Student: The target is VapC, a bacterial ribonuclease. Its sequence: MIAVDTHALIWWVTGEAAKLSPAGKRALDSELLGGKVYVSSITAWEIAILVTRGRIELAIDPLRWLAIVGRIEAVEFVPIDNEIAVRSTHLGDGFHKDPADRFIVAMCMKMGVPLVTADDKIRRYPHVTTIW

The starting design is a 66-residue minibinder: MEEFLKLLKKYAESEEEYKRLVEIFKRELEKSGGDVDAALYEVVKEAKSRRLAKELLKFFKYKEFN

Modelled complex:
């Protein structure tokens, strides 16, 4: 069981394989065989914002696009519950302020799973195992 | 187009499902006046195989800007 952040999820499902590290791609693909890939609900918000701001373009509206992602066998969306929300504020002095990154990392800590991410700021955080 | 049909054949649960998904694609493509993404969405929605969803997502148009 692993988690994935927003950009790694997009690259994994759209076939942008050159943007994924080999280790990240292998980790995600291996979960398709009876495993789990956790996706924070904050990723849905991030994708909608990326579309609204013109940073990405999707062929269909974000809600339908996310519904297709949710049909992937291993994929499970994880809501931001009270535990994740509170944990996201207690990540320590060294963690940066991005709320989405905080929610994703807090989810990983709650679930006890490594995170597939290219983000160097997250990869430097000592309290979550990252794959890249 | 050949890659799309090959993926449907590879990941459809049966020959019957493969033929059904091809019919859905053709029908929705005609209904939408050639909107490939609309037709793809309907195929993914109707597919019994959940592995098809991951493989078919790469056929949707996607652009990243920077």
């Amino acid at each position: 069981m692993i988690a994935v952040d927003t950009h790694a999820l997009i690259w994994w499902v759209t076939g942008e394989a050159a943007k994924l590290s080999p280790a990240g791609k292998r980790a995600l693909d291996s979960e398709l065989l009876g495993g789990k890939v956790y996706v924070s609900s904050i990723t849905a918000w991030e994708i909608a914002i990326l579309v609204t701001r013109g940073r990405i373009e999707l062929a269909i509206d974000p809600l339908r696009w996310l519904a297709i992602v949710g049909r992937i066998e291993a994929v499970e969306f994880v809501p931001i519950d009270n535990e994740i929300a509170v944990r996201s504020t207690h990540l320590g002095d060294g963690f940066h302020k991005d709320p989405a990154d905080r929610f994703i990392v807090a989810m990983c800590m709650k679930m006890g799973v490594p995170l597939v991410t290219a983000d160097d700021k997250i990869r430097r955080y000592p309290h979550v195992t990252t794959i890249w | 187009m050949e890659e799309f049909l090959k993926l449907l054949k590879k990941y459809a649960e049966s020959e019957e499902e493969y033929k059904r998904l091809v019919e859905i694609f053709k029908r929705e493509l005609e209904k939408s006046g050639g909107d490939v993404d609309a037709a793809l969405y309907e195929v993914v929605k109707e597919a019994k195989s959940r592995r098809l969803a991951k493989e078919l997502l790469k056929f949707f148009k996607y652009k990243e800007f920077n």

Where does it sit?

Tutor: Its helices lie against a helical surface that includes the target's Trp12, Val13, Ile68 and Arg71, while its tail pairs with the target's backbone from Arg55 to Ala59. The structures and every change in binding are computed predictions, unconfirmed by measurement. Each step mutates the template, meaning the best design so far.

Student: The binder's Arg50 hydrogen-bonds to the backbone of target Gly70 and Arg71, and rests against Arg71 and Glu73. Does R50K favour binding or disfavour it?

Tutor: Neither, the prediction suggests, so the template stays. Lysine keeps only the Glu73 contact, which implies that those hydrogen bonds add little overall.

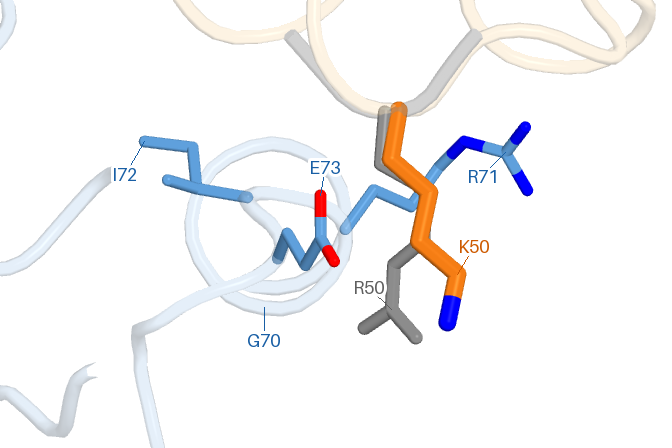
R50K beside target Gly70, Arg71 and Glu73, with the old side chain gray, the new one orange and target residues blue. Throughout, dashed lines are the polar contacts of just the one model drawn; only those that persist from model to model count as bonds in the text.

Student: Leu57 nestles among target Val13, Trp65, Ile68, Val69 and Ile72, and Lys58 touches target Gly15. Glu64 hydrogen-bonds to target Trp11, forms a salt bridge with Lys19 and touches Ile56. Should L57M with K58T and E64Q be avoided?

Tutor: Not necessarily; the set is predicted to be neutral, though it isn't carried forward. Methionine retains Val13, Trp65 and Ile68, threonine hardly reaches the target, and glutamine loses Trp11 but hydrogen-bonds to Lys19. Similar chemistry at 57 and 64 may suffice, although opposing effects could be cancelling.

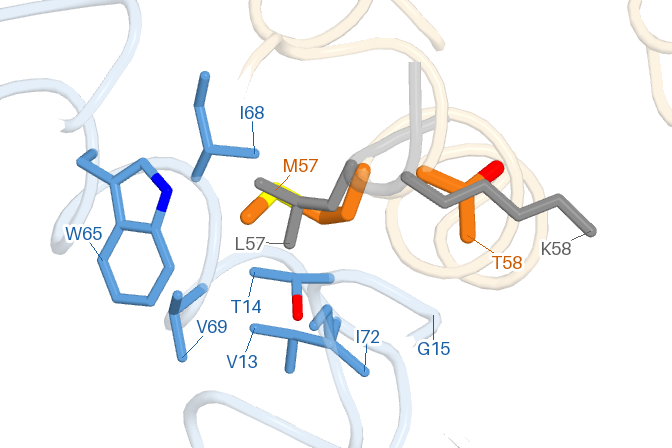
L57M and K58T with target Val13, Gly15, Trp65 and Ile68.

Student: In the binder's strand, Tyr62 lies against target Ile10, Thr14, Glu16, Ile56 and Leu58. Would Y62R tighten or loosen the grip?

Tutor: Loosen it, by prediction, so tyrosine stays. Arginine cannot be placed reliably, leaving its contacts unknown. A flexible, charged side chain probably suits this largely hydrophobic pocket less well than a ring does.

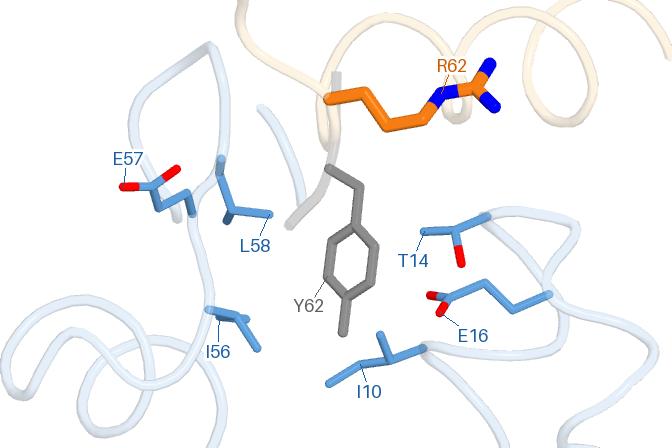
Y62R among target Ile10, Thr14, Glu16, Ile56 and Leu58.

Student: Val44 touches target Ile68, and its backbone hydrogen-bonds to Arg71. Lys54 contacts target Trp12 and Ile72 and bonds to Trp12's backbone. Tyr62 occupies its pocket. Give me a call on V44A, K54Y and Y62F together: keep, cut, or indifferent?

Tutor: Keep; predicted binding improves, and this becomes the template. Ala44 and Phe62 preserve their predecessors' contacts. Tyr54 hydrogen-bonds to Trp12, keeps Ile72 and adds target Val13 and Leu32, while the binder's Ala53 loses touch with Arg71. The ring's broader hydrophobic contact at 54 may help, but no mutation here is isolated.

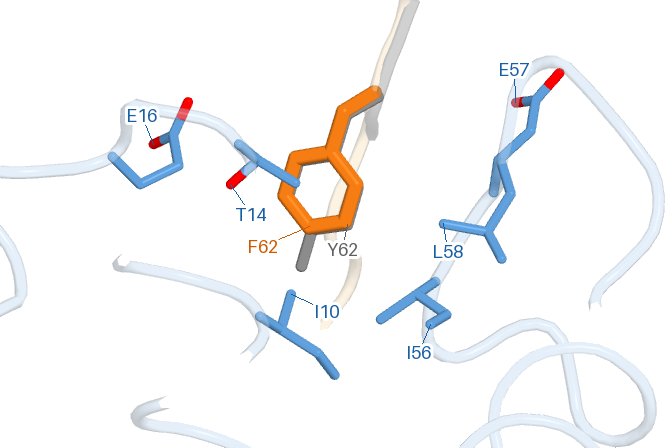
Y62F with target Ile10, Thr14, Glu16, Ile56 and Leu58.

Student: Lys48 only grazes target Arg71, Leu57 sits between the target's helices, and Phe62 fills the pocket. Should I prioritize K48Q, L57Y and F62N when choosing which binders to make?

Tutor: No, deprioritize that set; predicted binding falls sharply, and the template stands. None of the new side chains has a dependable position. Tyrosine may crowd leucine's space, and asparagine may be too small and polar for the pocket, but their effects can't be separated.

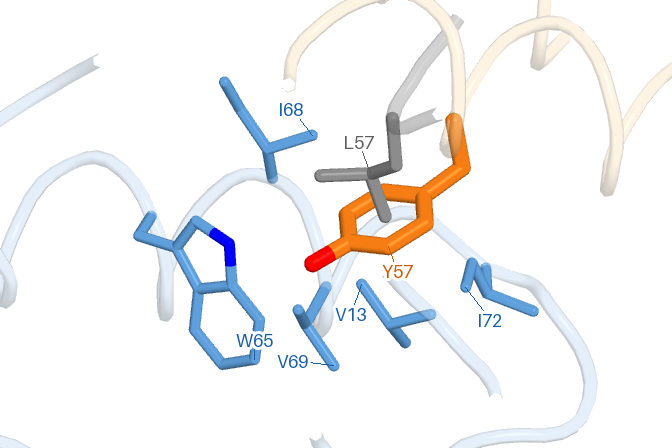
L57Y among target Val13, Trp65, Ile68, Val69 and Ile72.

Student: Phe65 leans on target Arg55 and Ile56, pairing backbone to backbone with Arg55. Does F65Y favour binding or disfavour it?

Tutor: Neither, it seems from the model, so phenylalanine remains. Tyrosine keeps the Arg55 interactions, loses Ile56 and hydrogen-bonds to target Glu57. That may be an even trade, since water competes for such bonds.

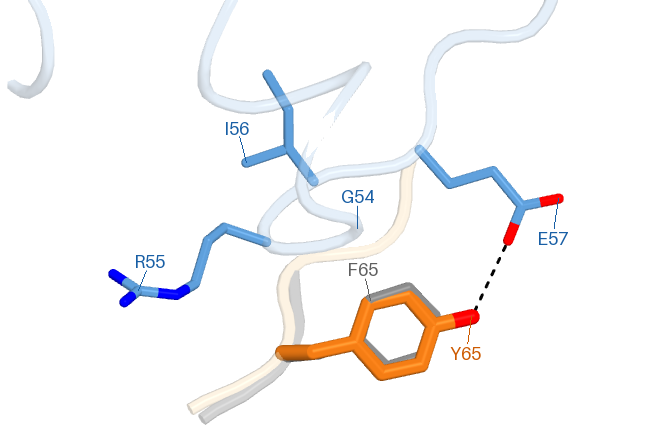
F65Y alongside target Arg55, Ile56 and Glu57.

Student: In this template, Arg50 bonds to the backbone of target Arg71 and touches both that residue and Glu73. Should R50K be avoided here?

Tutor: Not necessarily; it is again computed to be neutral, and the template is unchanged. Lysine touches just Glu73, further suggesting that arginine's hydrogen bond is dispensable.

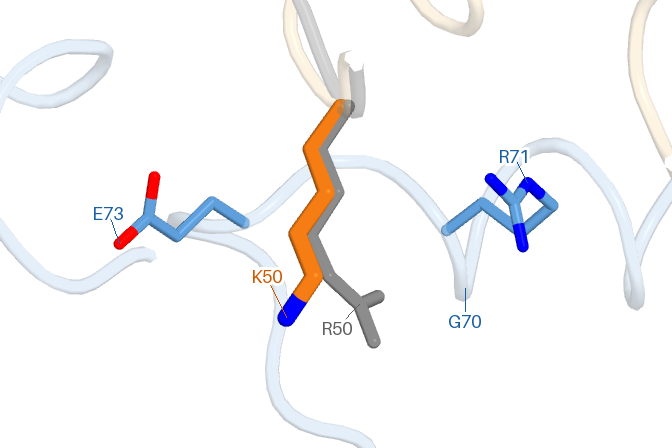
R50K near target Gly70, Arg71 and Glu73.

Student: The binder's helical Lys45 only brushes target Ile68 and Arg71. Would K45M tighten or loosen the grip?

Tutor: Tighten it, by a large predicted margin, so Met45 joins the template. It settles against target Ala67, Ile68 and Arg71. Elsewhere, binder Asp37 leaves target Ala59 and binder Tyr41 leaves target Ile60, while binder Ala53 regains Arg71. Methionine probably covers a nonpolar patch where burying lysine's charge would be costly.

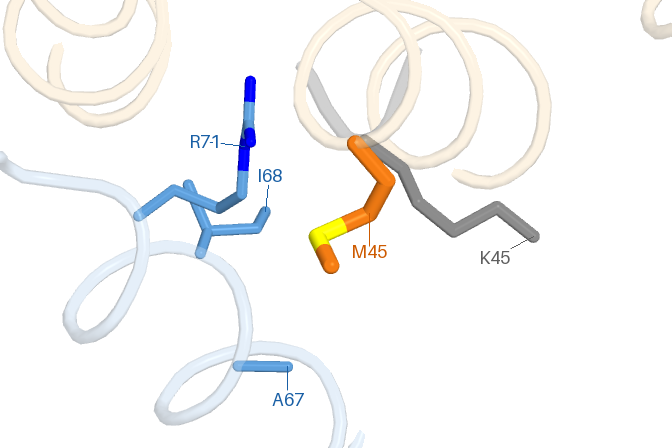
K45M facing target Ala67, Ile68 and Arg71.

Student: The binder's Phe60, in a loop, rests on target Ala59, Ile60 and Ile68, while Leu57 and Phe62 hold their hydrophobic sites. What's your call on L57Y, F60W and F62M: keep, cut, or indifferent?

Tutor: Cut; modelled binding worsens greatly. The new residues' placement is too uncertain for contacts to explain it. Larger rings at 57 and 60 may not fit, and position 62 loses its ring. Both sets containing L57Y fare badly, but both also replace Phe62.

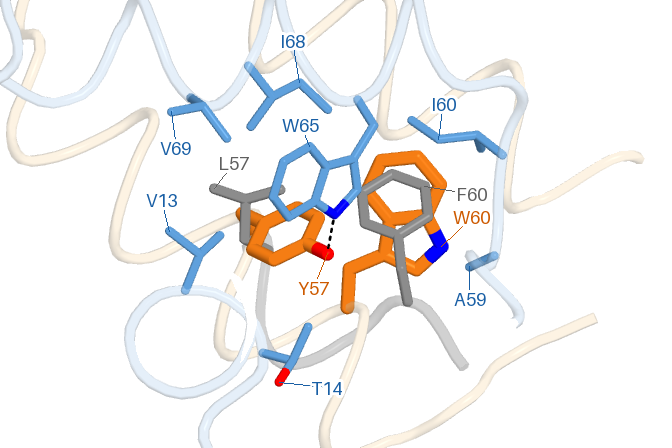
L57Y and F60W with target Val13, Ala59, Ile60, Trp65 and Ile68.

Student: Tyr54 now touches target Trp12, Leu32 and Ile72, with a hydrogen bond to Trp12. Should I prioritize Y54F?

Tutor: No particular reason; expected binding is about the same, and tyrosine stays. Phenylalanine loses the hydrogen bond but covers those residues plus target Val13, and the backbone of binder Met45 gains a bond to target Arg71. The ring seems to matter more than its hydroxyl.

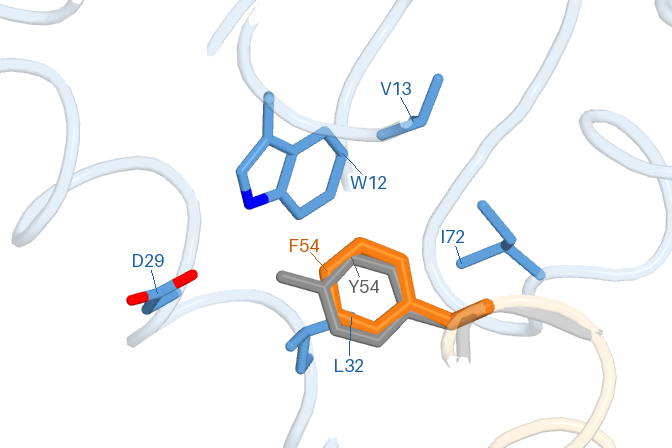
Y54F beside target Trp12, Val13, Leu32 and Ile72.

Student: Back to Phe60, lying on target Ala59, Ile60 and Ile68. Does F60M favour binding or disfavour it?

Tutor: Disfavours it in the prediction, so the template keeps Phe60. Methionine reaches the same residues, and binder Asp37 and Tyr41 even regain target Ala59 and Ile60, respectively. The contacts therefore don't explain the drop. Perhaps a rigid, flat ring fills this space better than a flexible chain.

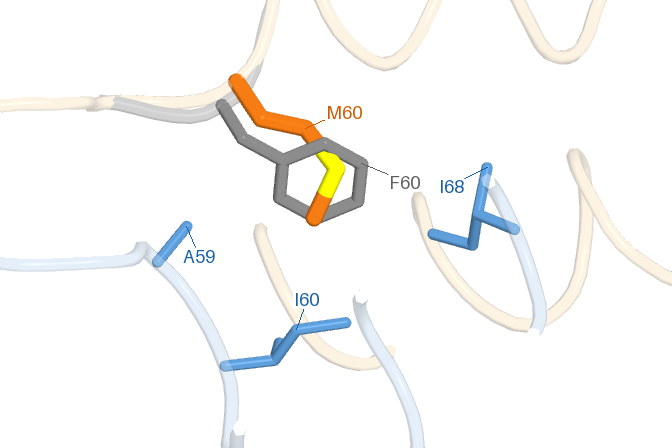
F60M against target Ala59, Ile60 and Ile68.

Student: Ala53, early in a binder helix, touches target Arg71. Should A53P be avoided?

Tutor: No, it boosts predicted binding and enters the template. Proline still touches Arg71, which gains a hydrogen bond to the backbone of binder Met45. Proline disrupts the middle of a helix but often suits its start, so it may steady the binder around this arginine.

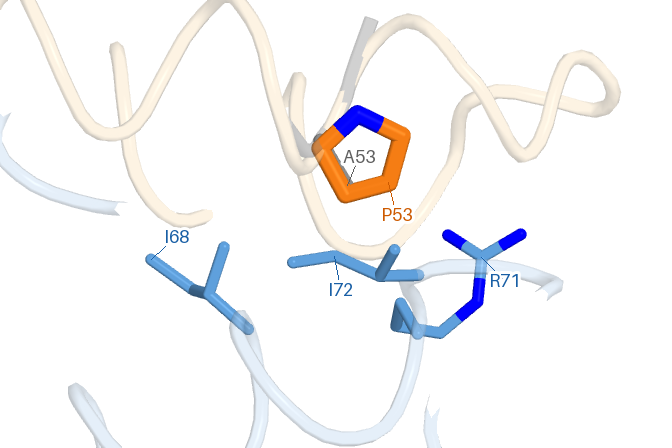
A53P next to target Ile68, Arg71 and Ile72.

Student: Phe62 still contacts target Ile10, Thr14, Glu16, Ile56 and Leu58. Would F62H tighten or loosen the grip?

Tutor: Loosen it, according to the model, so Phe62 remains. Histidine hydrogen-bonds to Thr14 and Glu16 but gives up Ile10, Ile56 and Leu58. The polar bonds apparently cannot repay the lost hydrophobic contact.

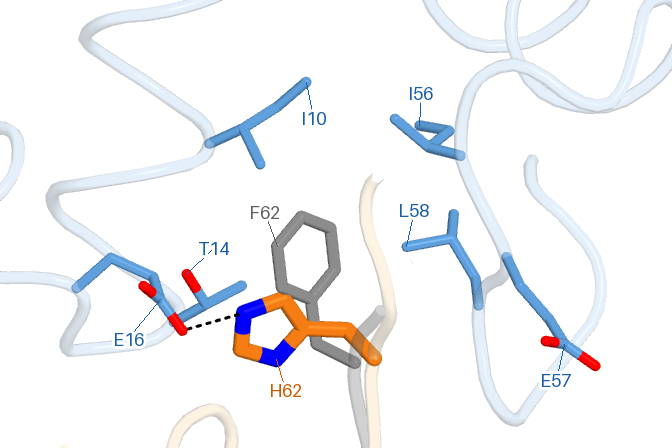
F62H among target Ile10, Thr14, Glu16, Ile56 and Leu58.

Student: Pro53 sits against target Arg71. Give me a call on P53Q: keep, cut, or indifferent?

Tutor: Cut; computed binding worsens. Glutamine touches target Ile68 as well as Arg71, and binder Arg50 no longer sits close to Arg71's like charge, yet Met45's backbone bond disappears. That fits the idea that proline helps by shaping the backbone.

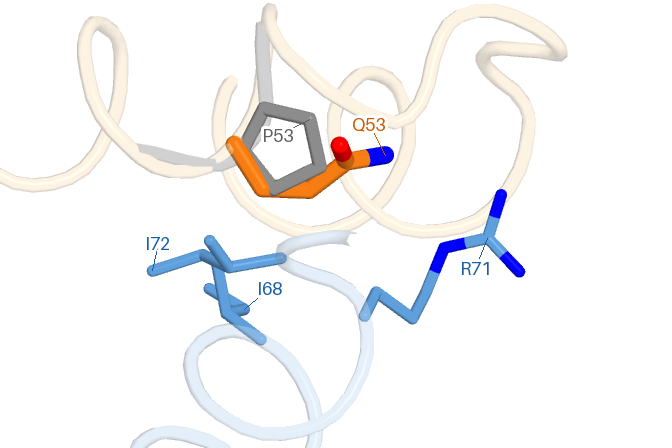
P53Q near target Ile68, Arg71 and Ile72.

Student: Along the tail, Phe62 fills the pocket, Glu64 engages target Trp11, Lys19 and Ile56, and Phe65 covers target Arg55 and Ile56. Should I prioritize F62V with E64S and F65E?

Tutor: No, deprioritize them; predicted binding falls, and the template holds. Valine reaches only target Thr14 and Leu58, serine makes scant contact, and Glu65 keeps just the backbone bond to Arg55. Strand pairing probably needs side-chain support, though the blame can't be apportioned.

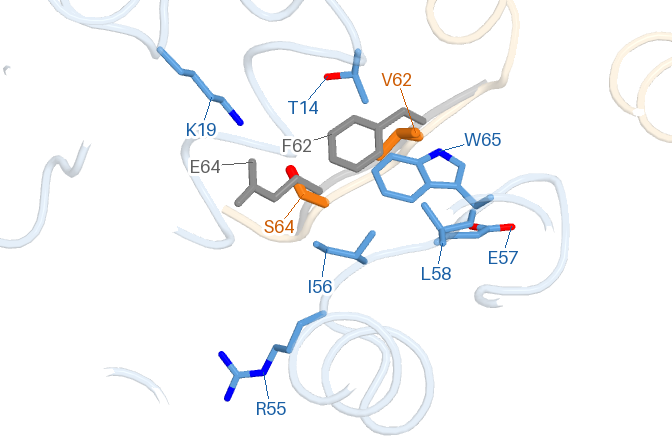
F62V and E64S with target Thr14, Lys19, Ile56 and Leu58.

Student: Glu46 skims target Arg71. Arg50 bonds to that residue's backbone and touches target Glu73, and Glu64 bonds to target Trp11 and Lys19. Do E46A, R50K and E64L together favour binding or disfavour it?

Tutor: Disfavour it, strongly in the prediction, so none is adopted. Ala46 remains marginal, Lys50 touches only Glu73, and Leu64 meets Lys19 without the salt bridge or the Trp11 bond. Binder Ala44 loses its bond to Arg71, although binder Asp37 and Arg51 pick up target Ala59 and Leu32. Since R50K alone is neutral on earlier templates, lost polarity at 64 is the likeliest cause, though it isn't isolated.

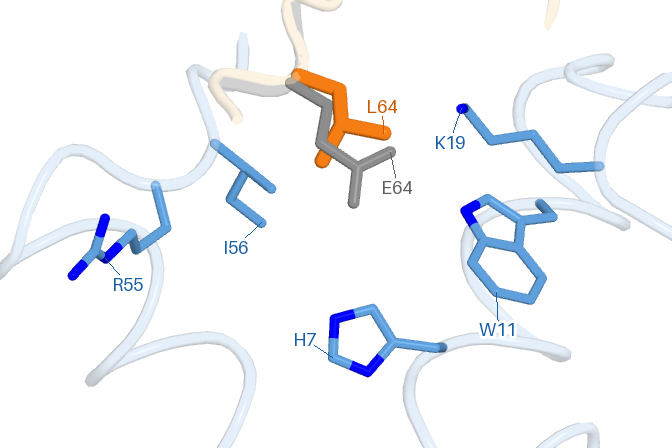
E64L beside target Trp11, Lys19 and Ile56.

Student: Which design comes out best?

Tutor: The one carrying V44A, K45M, A53P, K54Y and Y62F, predicted to bind far better than the start, with a confidently modelled interface: MEEFLKLLKKYAESEEEYKRLVEIFKRELEKSGGDVDAALYEVAMEAKSRRLPYELLKFFKFKEFN

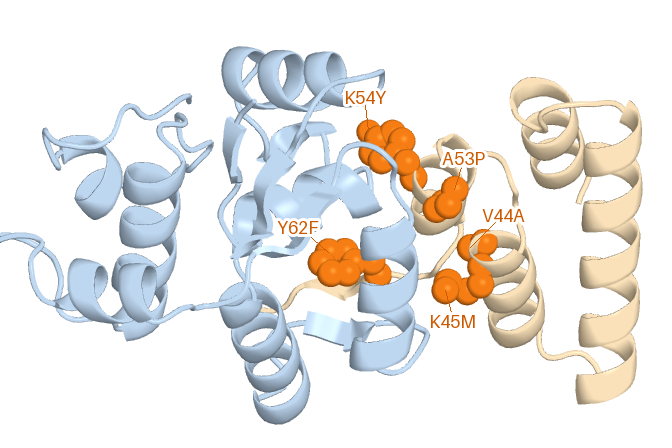
The final complex, with the target pale blue, the binder pale orange and side chains that differ from the start as orange spheres.

Student: So what does this target want from a binder?

Tutor: The predictions favour hydrophobic cover for its helices. That means binder Met45 over target Ala67 and Ile68, with binder Leu57 and Phe60 nearby, and tyrosine or phenylalanine at 54 against target Trp12. Proline is preferred at 53, beside target Arg71, which bonds to the binder's backbone.

Along the paired strand, they favour phenylalanine at 62, with tyrosine a plausible alternative, and a polar partner for target Lys19 at 64, glutamate or possibly glutamine. Positions 50 and 65 tolerate conservative swaps.

They disfavour arginine or histidine at 62, methionine at 60 and glutamine at 53. With less certainty, because these mutations come in groups, they also argue against bulkier rings at 57 and 60, nonaromatic residues at 62, and serine or leucine at 64.